# Substitutions in a nanobody designed against Pontimonas thioredoxin

Target, thioredoxin from Pontimonas: MPVTITLIGKPGCHLCDDARAVIAEVADDALDVEFDEVSLDDNPLWSELYGELIPVVLVNGKELAHWRVDKKELSHAVNTALAEAS

Starting nanobody (VHH): EVQLVESGGGLVQAGGSLRLSCAASGFEDGFAIDYWYRQAPGKEREWVAAISSYGRPKYADSVKGRFTISRDNSKNTVYLQMNSLKPEDTAVYYCNVEQLIGIYRLYSYWGQGTQVTVSS

The predicted pose of the binder on its target:
């Protein structure tokens, strides 16, 4: 089963651009990895309750990091999830 | 799959307090908002409070300053502390979880409700 990396962010988010770059590198290095991006702008309550924490990076729906994501940490989480899925 | 069970309802005099609990089972770690809603007889269900996974709360104006939503992640339980209760707070109280899973997918789960009755 593929592992999904999700970036929760919003338009005009500078830190989201940084996180997106890290995610792209990790996703390019692995098979069976999908990258989803979700904007909080479409849901006002979610924006209010989570807006100060974006960007949020999830691996298979579980939060790995917020604001900034480390490439080694993301790679490790993805590889662990891939091993568990096999 | 998440299952939610509310508890802590009952009969209380105006000015009193109750603490409601919403225990989740089958809960997967995820990005979610937990809600309390209530429905009085003959009225539409109304939102009462919400809390993020990180503990950031929001309240309906009618309960601000009187109700406190909180969570204990070690028990997968969300609480509603209700103080200074009024007869108009009488309702069935429901917990609800909205979980964000992938692009544009929100799953919504509801408990069966717990009755709160506030007598004057």
């Amino acid at each position: 089963m593929p592992v999904t990396i999700t970036l929760i962010g919003k338009p005009g988010c500078h830190l989201c651009d940084d996180a997106r770059a890290v995610i792209a590198e990790v996703a390019d290095d692995a098979l069976d990895v999908e990258f989803d991006e979700v904007s909080l702008d479409d849901n006002p309550l979610w924006s209010e309750l989570y807006g100060e924490l974006i960007p949020v990076v999830l691996v298979n729906g579980k939060e790995l990091a917020h604001w900034r994501v480390d490439k080694k940490e993301l790679s490790h989480a993805v590889n662990t999830a891939l091993a568990e899925a096999s | 799959e998440v299952q939610l069970v509310e508890s802590g309802g009952g009969l209380v005099q105006a000015g009193g307090s109750l603490r409601l609990s919403c225990a989740a089972s089958g809960f997967e770690d995820g990005f979610a908002i937990d809600y309390w809603y209530r429905q009085a007889p003959g009225k539409e269900r109304e939102w009462v409070a919400a809390i993020s996974s990180y503990g950031r709360p929001k309240y309906a104006d009618s309960v601000k300053g009187r109700f406190t939503i909180s969570r204990d992640n070690s028990k997968n339980t969300v609480y509603l502390q209700m103080n200074s209760l009024k007869p108009e707070d009488t309702a069935v109280y429901y917990c609800n979880v909205e979980q964000l899973i992938g692009i544009y997918r929100l799953y919504s789960y509801w408990g069966q409700g717990t009755q709160v009755t506030v007598s004057s």

The site spanned a helical segment of the target, including Leu45, Trp46, Leu49 and Tyr50, and nearby strands bearing Ile8, Val38, Val56 and Leu58. Polar residues such as Asp36, Glu48, Glu52 and Glu63 accompanied this largely hydrophobic surface, which all three binder CDRs contacted.

All structures and outcomes were computational predictions, and none was tested experimentally. Numbering is sequential along each chain, not by an antibody scheme. Every substitution was in the binder, and each candidate was compared with the parent sequence, the best design up to that point.

## Lys58Ala

Lys58Ala, placed in the parent sequence, left predicted binding about where it was. In CDR2, Lys58 had lain against target Leu45 and Glu48, forming a salt bridge with the latter. Alanine only grazed them, while binder Trp47 replaced Ile33 against target Leu45. The salt bridge appeared dispensable, but the substitution was not kept.

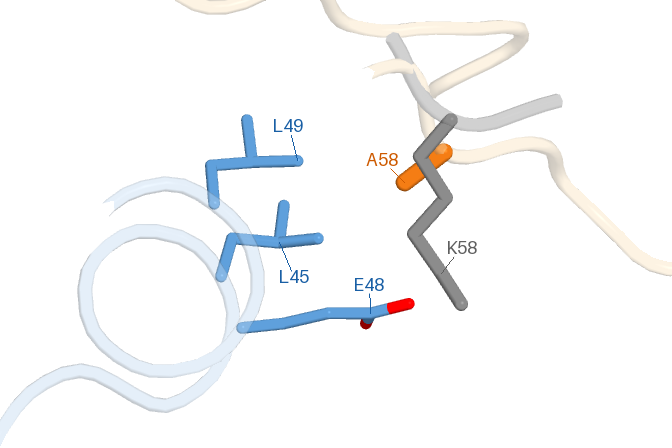
Lys58Ala beside target Leu45, Glu48 and Leu49, with the old side chain gray, the new one orange and target residues blue. These views use one predicted model apiece and draw its polar contacts as dashes; some don't hold up in repeat predictions, and the text doesn't count them.

## Ala32Tyr + Lys58His + Tyr104Lys

Bearing Ala32Tyr + Lys58His + Tyr104Lys, the binder was predicted to bind less strongly, and it could not be placed reliably. Binder Ala32 had hydrogen-bonded through its backbone to target Tyr50, whereas Tyr104 had been peripheral. Since Lys58 had tolerated truncation, crowding by tyrosine at position 32 was a plausible but untested cause.

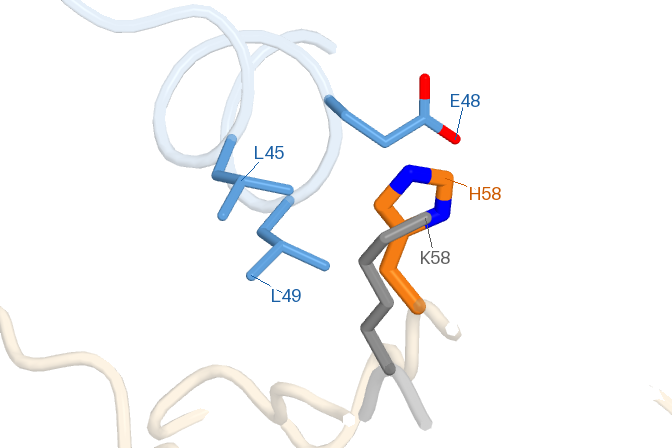
Lys58His with target Leu45, Glu48 and Leu49.

## Phe31Met + Ser53Ala + Tyr54Phe

Against the parent sequence, Phe31Met + Ser53Ala + Tyr54Phe was computed to be far weaker, with no dependable binding geometry. Binder Phe31 had nestled among target Ile8, Trp46, Tyr50, Val56 and Leu58. The other substitutions removed hydroxyls that had bonded Ser53 to target Tyr50 and Tyr54 to target Glu63 and His66. Any of these losses could have mattered.

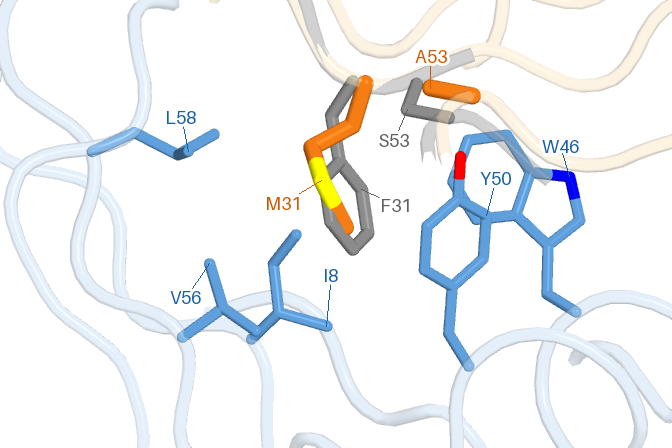
Phe31Met and Ser53Ala with target Ile8, Trp46, Tyr50, Val56 and Leu58.

## Ile51Asp + Ser53Leu + Tyr54Leu

Had Ile51Asp + Ser53Leu + Tyr54Leu been adopted, the parent sequence would have been by far the better predicted binder. No credible complex emerged. The leucines could not reproduce the side-chain hydrogen bonds of binder Ser53 and Tyr54. Ile51 had scarcely met the target, though a charge there may have disturbed CDR2 itself.

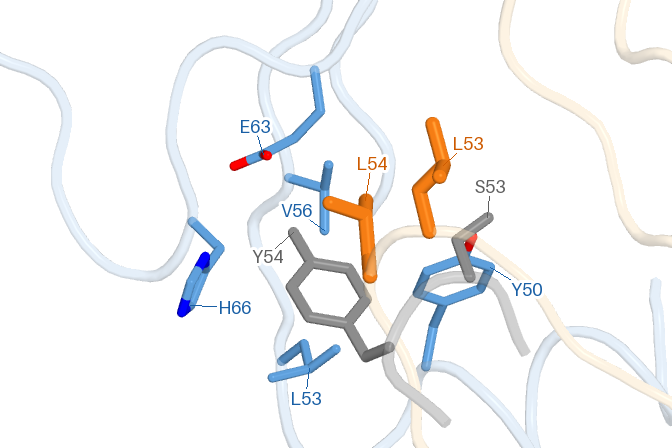
Tyr54Leu and Ser53Leu with target Tyr50, Leu53, Val56, Glu63 and His66.

## Asp29Glu + Tyr35Asp + Arg56Lys

Asp29Glu + Tyr35Asp + Arg56Lys left modelled binding essentially unchanged and was not retained. Binder Lys56 kept arginine's contacts with target Leu49 and the Glu48 backbone but lost the salt bridge to Glu52. Position 29 stayed marginal. Binder Asp35 largely gave up target Leu45, which binder Ala50 now contacted, perhaps in compensation.

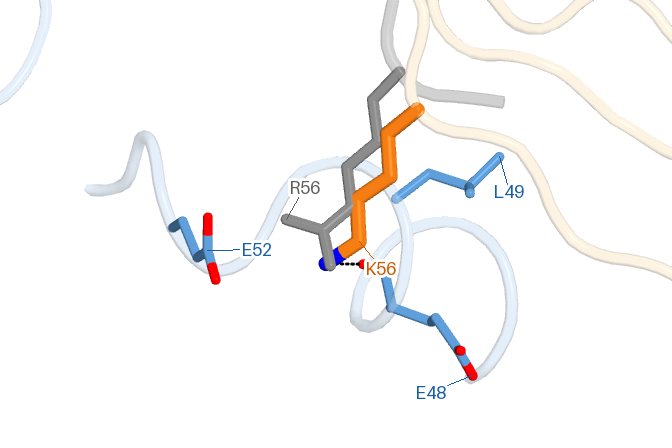
Arg56Lys with target Glu48, Leu49 and Glu52.

## Ile33Val + Leu100Ile

With Ile33Val + Leu100Ile, the binder was predicted to bind more strongly, and this candidate became the parent sequence. In CDR1, Val33 still met target Trp46, Leu49 and Tyr50 but no longer Leu45. In CDR3, Ile100 kept target Trp46 and released Val38. These lost contacts did not explain the gain; a better fit around target Trp46 was one possibility.

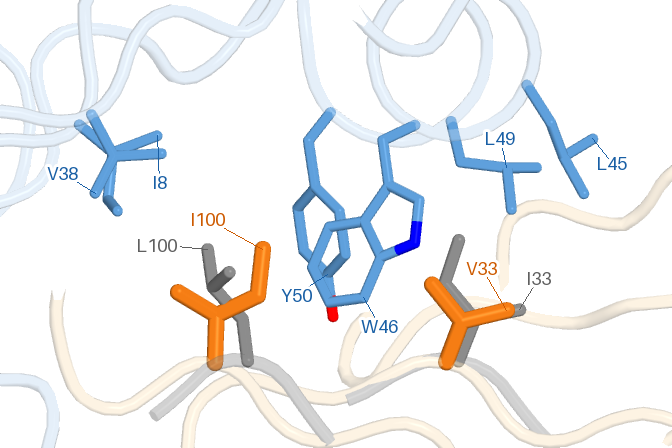
Ile33Val and Leu100Ile with target Ile8, Val38, Leu45, Trp46, Leu49 and Tyr50.

## Phe31Tyr

Relative to the parent sequence, Phe31Tyr was far weaker in the prediction, and its placement became uncertain. The only addition was a hydroxyl on the ring surrounded by target Ile8, Trp46, Tyr50, Val56 and Leu58. This hydrophobic pocket probably lacked the room, or a hydrogen-bond partner, for that group.

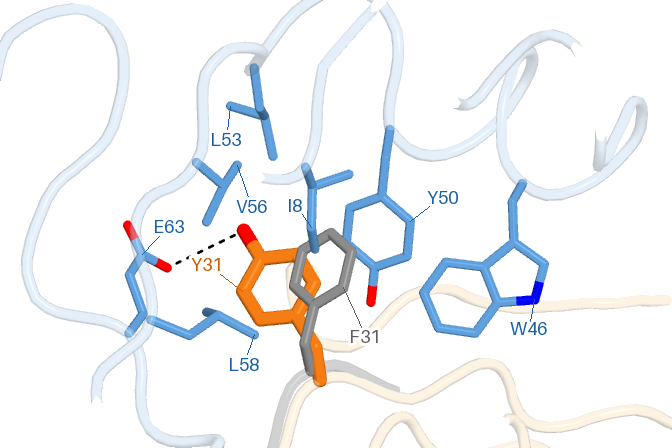
Phe31Tyr with target Ile8, Trp46, Tyr50, Leu53, Val56, Leu58 and Glu63.

## Ser52Leu + Tyr54Ile + Ile103His

With Ser52Leu + Tyr54Ile + Ile103His, the parent sequence was expected to remain the better binder. Binder Leu52 and His103 preserved contacts with target Tyr50 and Asp36, respectively. Ile54 still touched target Glu63 but lost the hydrogen bond to it, along with the packing on Tyr50 and Leu53. The binder shifted, and target Tyr50 exchanged its contacts with binder Phe31 and Ala32 for new CDR2 backbone bonds, apparently a poor trade.

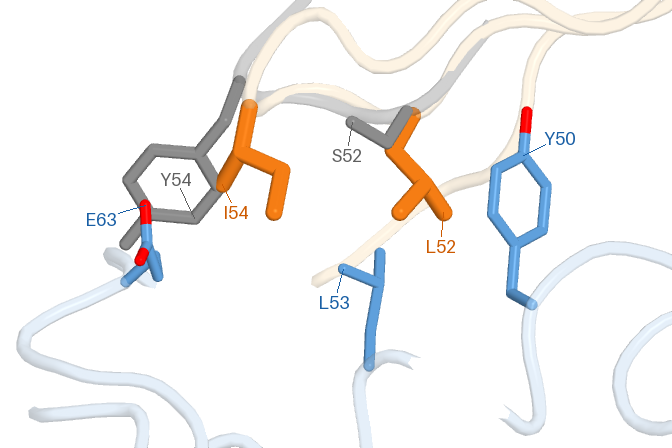
Tyr54Ile and Ser52Leu with target Tyr50, Leu53 and Glu63, the old binder superimposed on the new pose.

## Ala32Val + Pro57Val + Ile101Leu

Introducing Ala32Val + Pro57Val + Ile101Leu left computed binding roughly level, so the parent sequence stood. Binder Val32 kept the bond to target Tyr50, as suited an interaction made by the backbone, and position 57 remained peripheral. Binder position 101 exchanged a backbone hydrogen bond to target Thr6 for packing against Gly61.

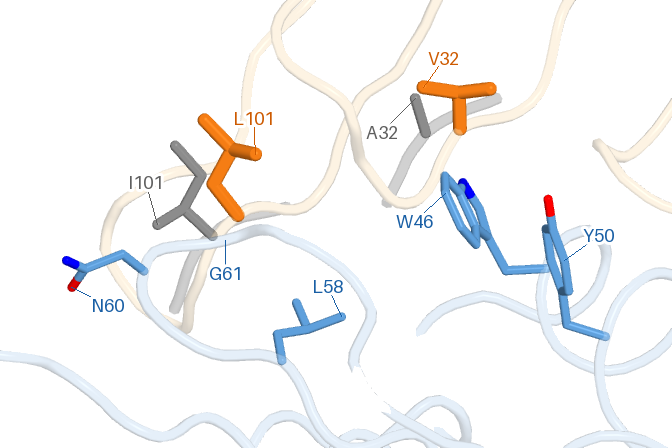
Ile101Leu and Ala32Val with target Trp46, Tyr50, Leu58, Asn60 and Gly61.

## Ile103Ala

Carrying Ile103Ala, the binder was modelled as binding more strongly, and the substitution was carried forward. Isoleucine had only rested against target Asp36, whereas alanine kept that contact and added a backbone hydrogen bond. Removing a bulky nonpolar group beside the carboxylate probably let the CDR3 backbone approach.

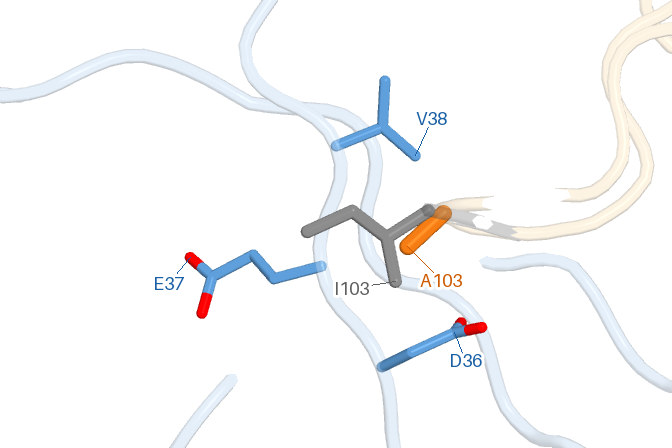
Ile103Ala with target Asp36, Glu37 and Val38.

## Ser53Gln

Compared with the parent sequence, Ser53Gln was predicted to be much weaker. Binder Ser53 had bonded to target Tyr50 through both backbone and side chain, and glutamine kept only the backbone bond. Binder Ile101 also left target Gly61, and new packing on target Leu45 and Trp46 did not compensate. Polarity alone seemed insufficient without serine's short reach.

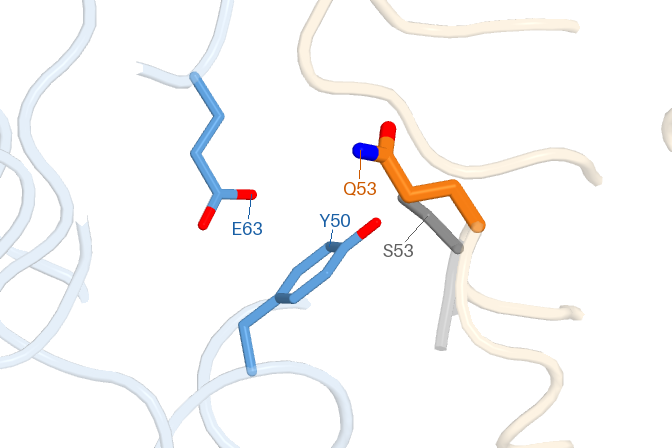
Ser53Gln with target Tyr50 and Glu63.

## Ser52Asn + Gly102Thr + Leu106Met

With Ser52Asn + Gly102Thr + Leu106Met, the parent sequence was far outperformed in predicted binding, and this candidate replaced it. Binder Asn52 stayed against target Tyr50 and added a hydrogen bond to the Leu49 backbone. Thr102 packed against target Thr4, which glycine had not reached, and Met106 met target Val38, where leucine had made no stable contact. Binder Ile101 also gained a backbone-to-backbone bond with target Gly61, and binder Trp47 met target Leu45. No single substitution could be credited.

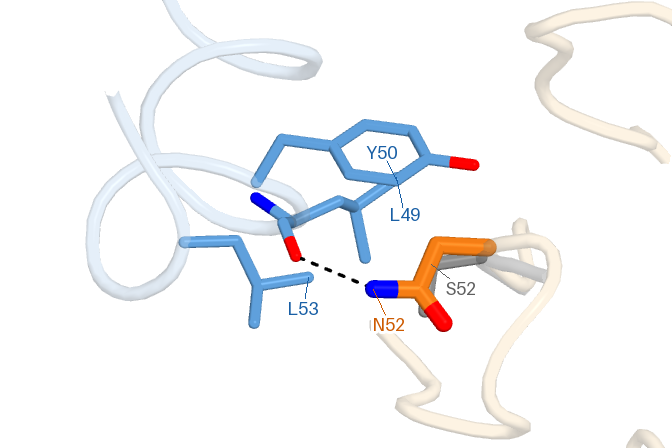
Ser52Asn with target Leu49, Tyr50 and Leu53.

## Ser53Tyr + Ala103Asn

Ser53Tyr + Ala103Asn shifted predicted binding unfavorably. Binder Asn103 preserved both of alanine's interactions with target Asp36, whereas Tyr53 lost the side-chain bond to target Tyr50. That loss echoed Ser53Gln and was the likelier cause.

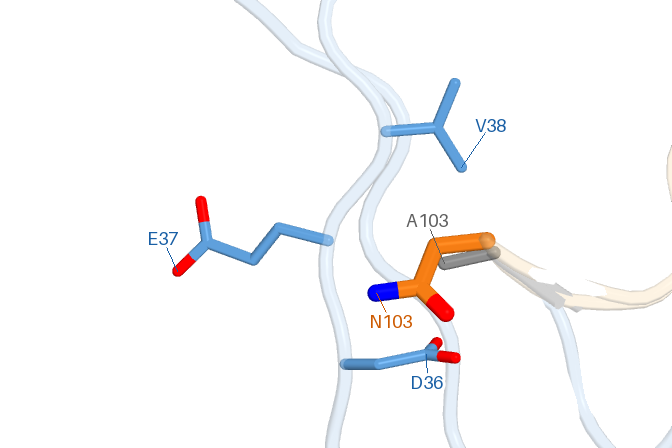
Ala103Asn with target Asp36, Glu37 and Val38.

## Val33Pro + Ile101Val + Ala103Leu

Bearing Val33Pro + Ile101Val + Ala103Leu, the binder was computed to bind far less strongly and had no trustworthy placement. Proline may have distorted CDR1 where Val33 had met target Trp46, Leu49 and Tyr50. Leucine restored nonpolar bulk beside target Asp36, and valine shortened the residue lying against target Gly61. Their contributions could not be separated.

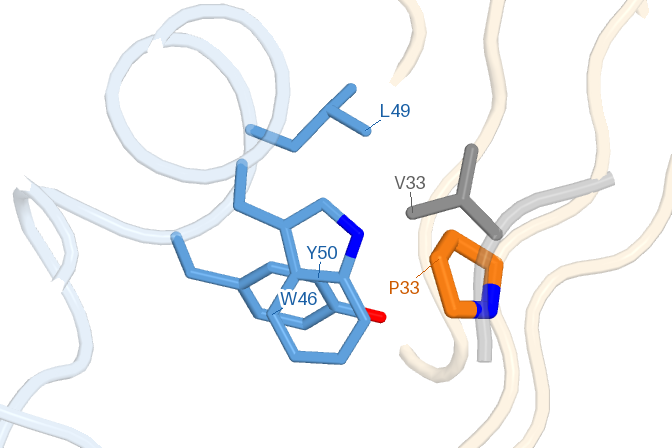
Val33Pro with target Trp46, Leu49 and Tyr50.

## Ser53Tyr + Arg56His + Ile100Met

Against the parent sequence, Ser53Tyr + Arg56His + Ile100Met was modelled as far weaker. Binder Met100 reached target Ile8 and Leu58 as well as Val38 and Trp46. However, Tyr53 again lacked the side-chain bond to target Tyr50, and His56 lost the salt bridge to target Glu52 and most contact with Leu49. Binder Ile101 and Met106 also lost their packing on target Gly61 and Val38. The added hydrophobic contact apparently could not offset these losses.

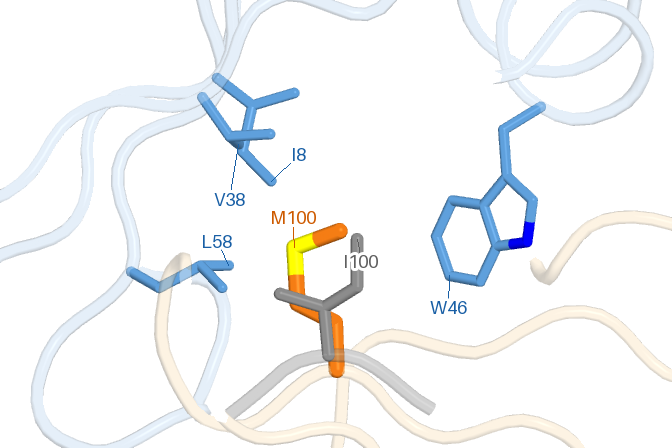
Ile100Met with target Ile8, Val38, Trp46 and Leu58.

## Ala50Ile + Thr102Ser

Had Ala50Ile + Thr102Ser been adopted, predicted binding would have fallen below that of the parent sequence. Binder Ile50 extended from target Leu45 to Leu49, but binder Tyr35 lost its packing on Leu45 and its hydrogen bond to target Trp46, possibly through crowding. Binder Ser102, lacking threonine's methyl group, only brushed target Thr4.

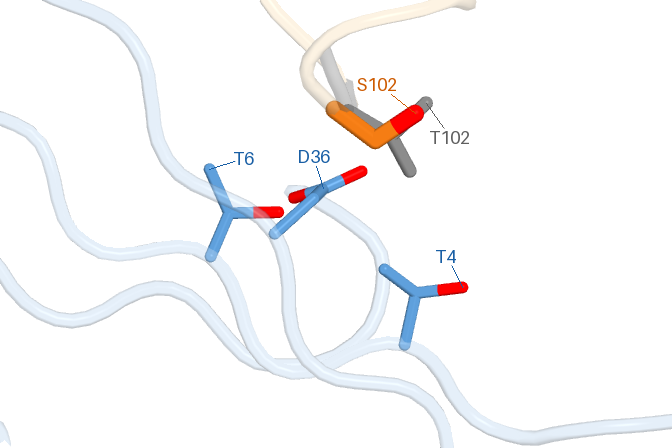
Thr102Ser with target Thr4, Thr6 and Asp36.

## Final design

The best design combined Ile33Val, Ser52Asn, Leu100Ile, Gly102Thr, Ile103Ala and Leu106Met. It was predicted to bind far better than the starting nanobody, with a confidently modelled interface.

Final sequence: EVQLVESGGGLVQAGGSLRLSCAASGFEDGFAVDYWYRQAPGKEREWVAAINSYGRPKYADSVKGRFTISRDNSKNTVYLQMNSLKPEDTAVYYCNVEQIITAYRMYSYWGQGTQVTVSS

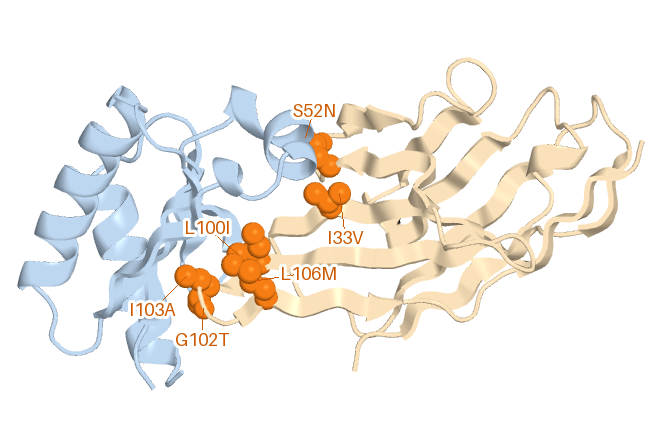
The final complex, with the target pale blue, the binder pale orange and side chains that differ from the start as orange spheres.

## What the predictions favored at this target

The predictions favored a hydrophobic center, with binder Phe31 in the pocket lined by target Ile8, Trp46, Tyr50, Val56 and Leu58, and the compact, branched Val33 and Ile100 against target Trp46. In CDR2, they favored short polar side chains: Ser53 bonding to target Tyr50, and Asn52 to the target Leu49 backbone. Binder Tyr54 supplied both ring packing and a bond to target Glu63, and every candidate replacing it fared worse, though none replaced it alone.

Along the target's strands, the preferred CDR3 made backbone bonds from Ala103 to target Asp36 and from Ile101 to target Gly61, with Thr102 and Met106 adding packing. The salt bridges from binder positions 56 and 58 appeared less important.

The clearest changes to avoid were a hydroxyl on the binder's position 31 ring and replacement of Ser53. Isoleucine at position 103 was less favorable than alanine, while proline at 33 and greater bulk at 50 were suspect only from combined substitutions.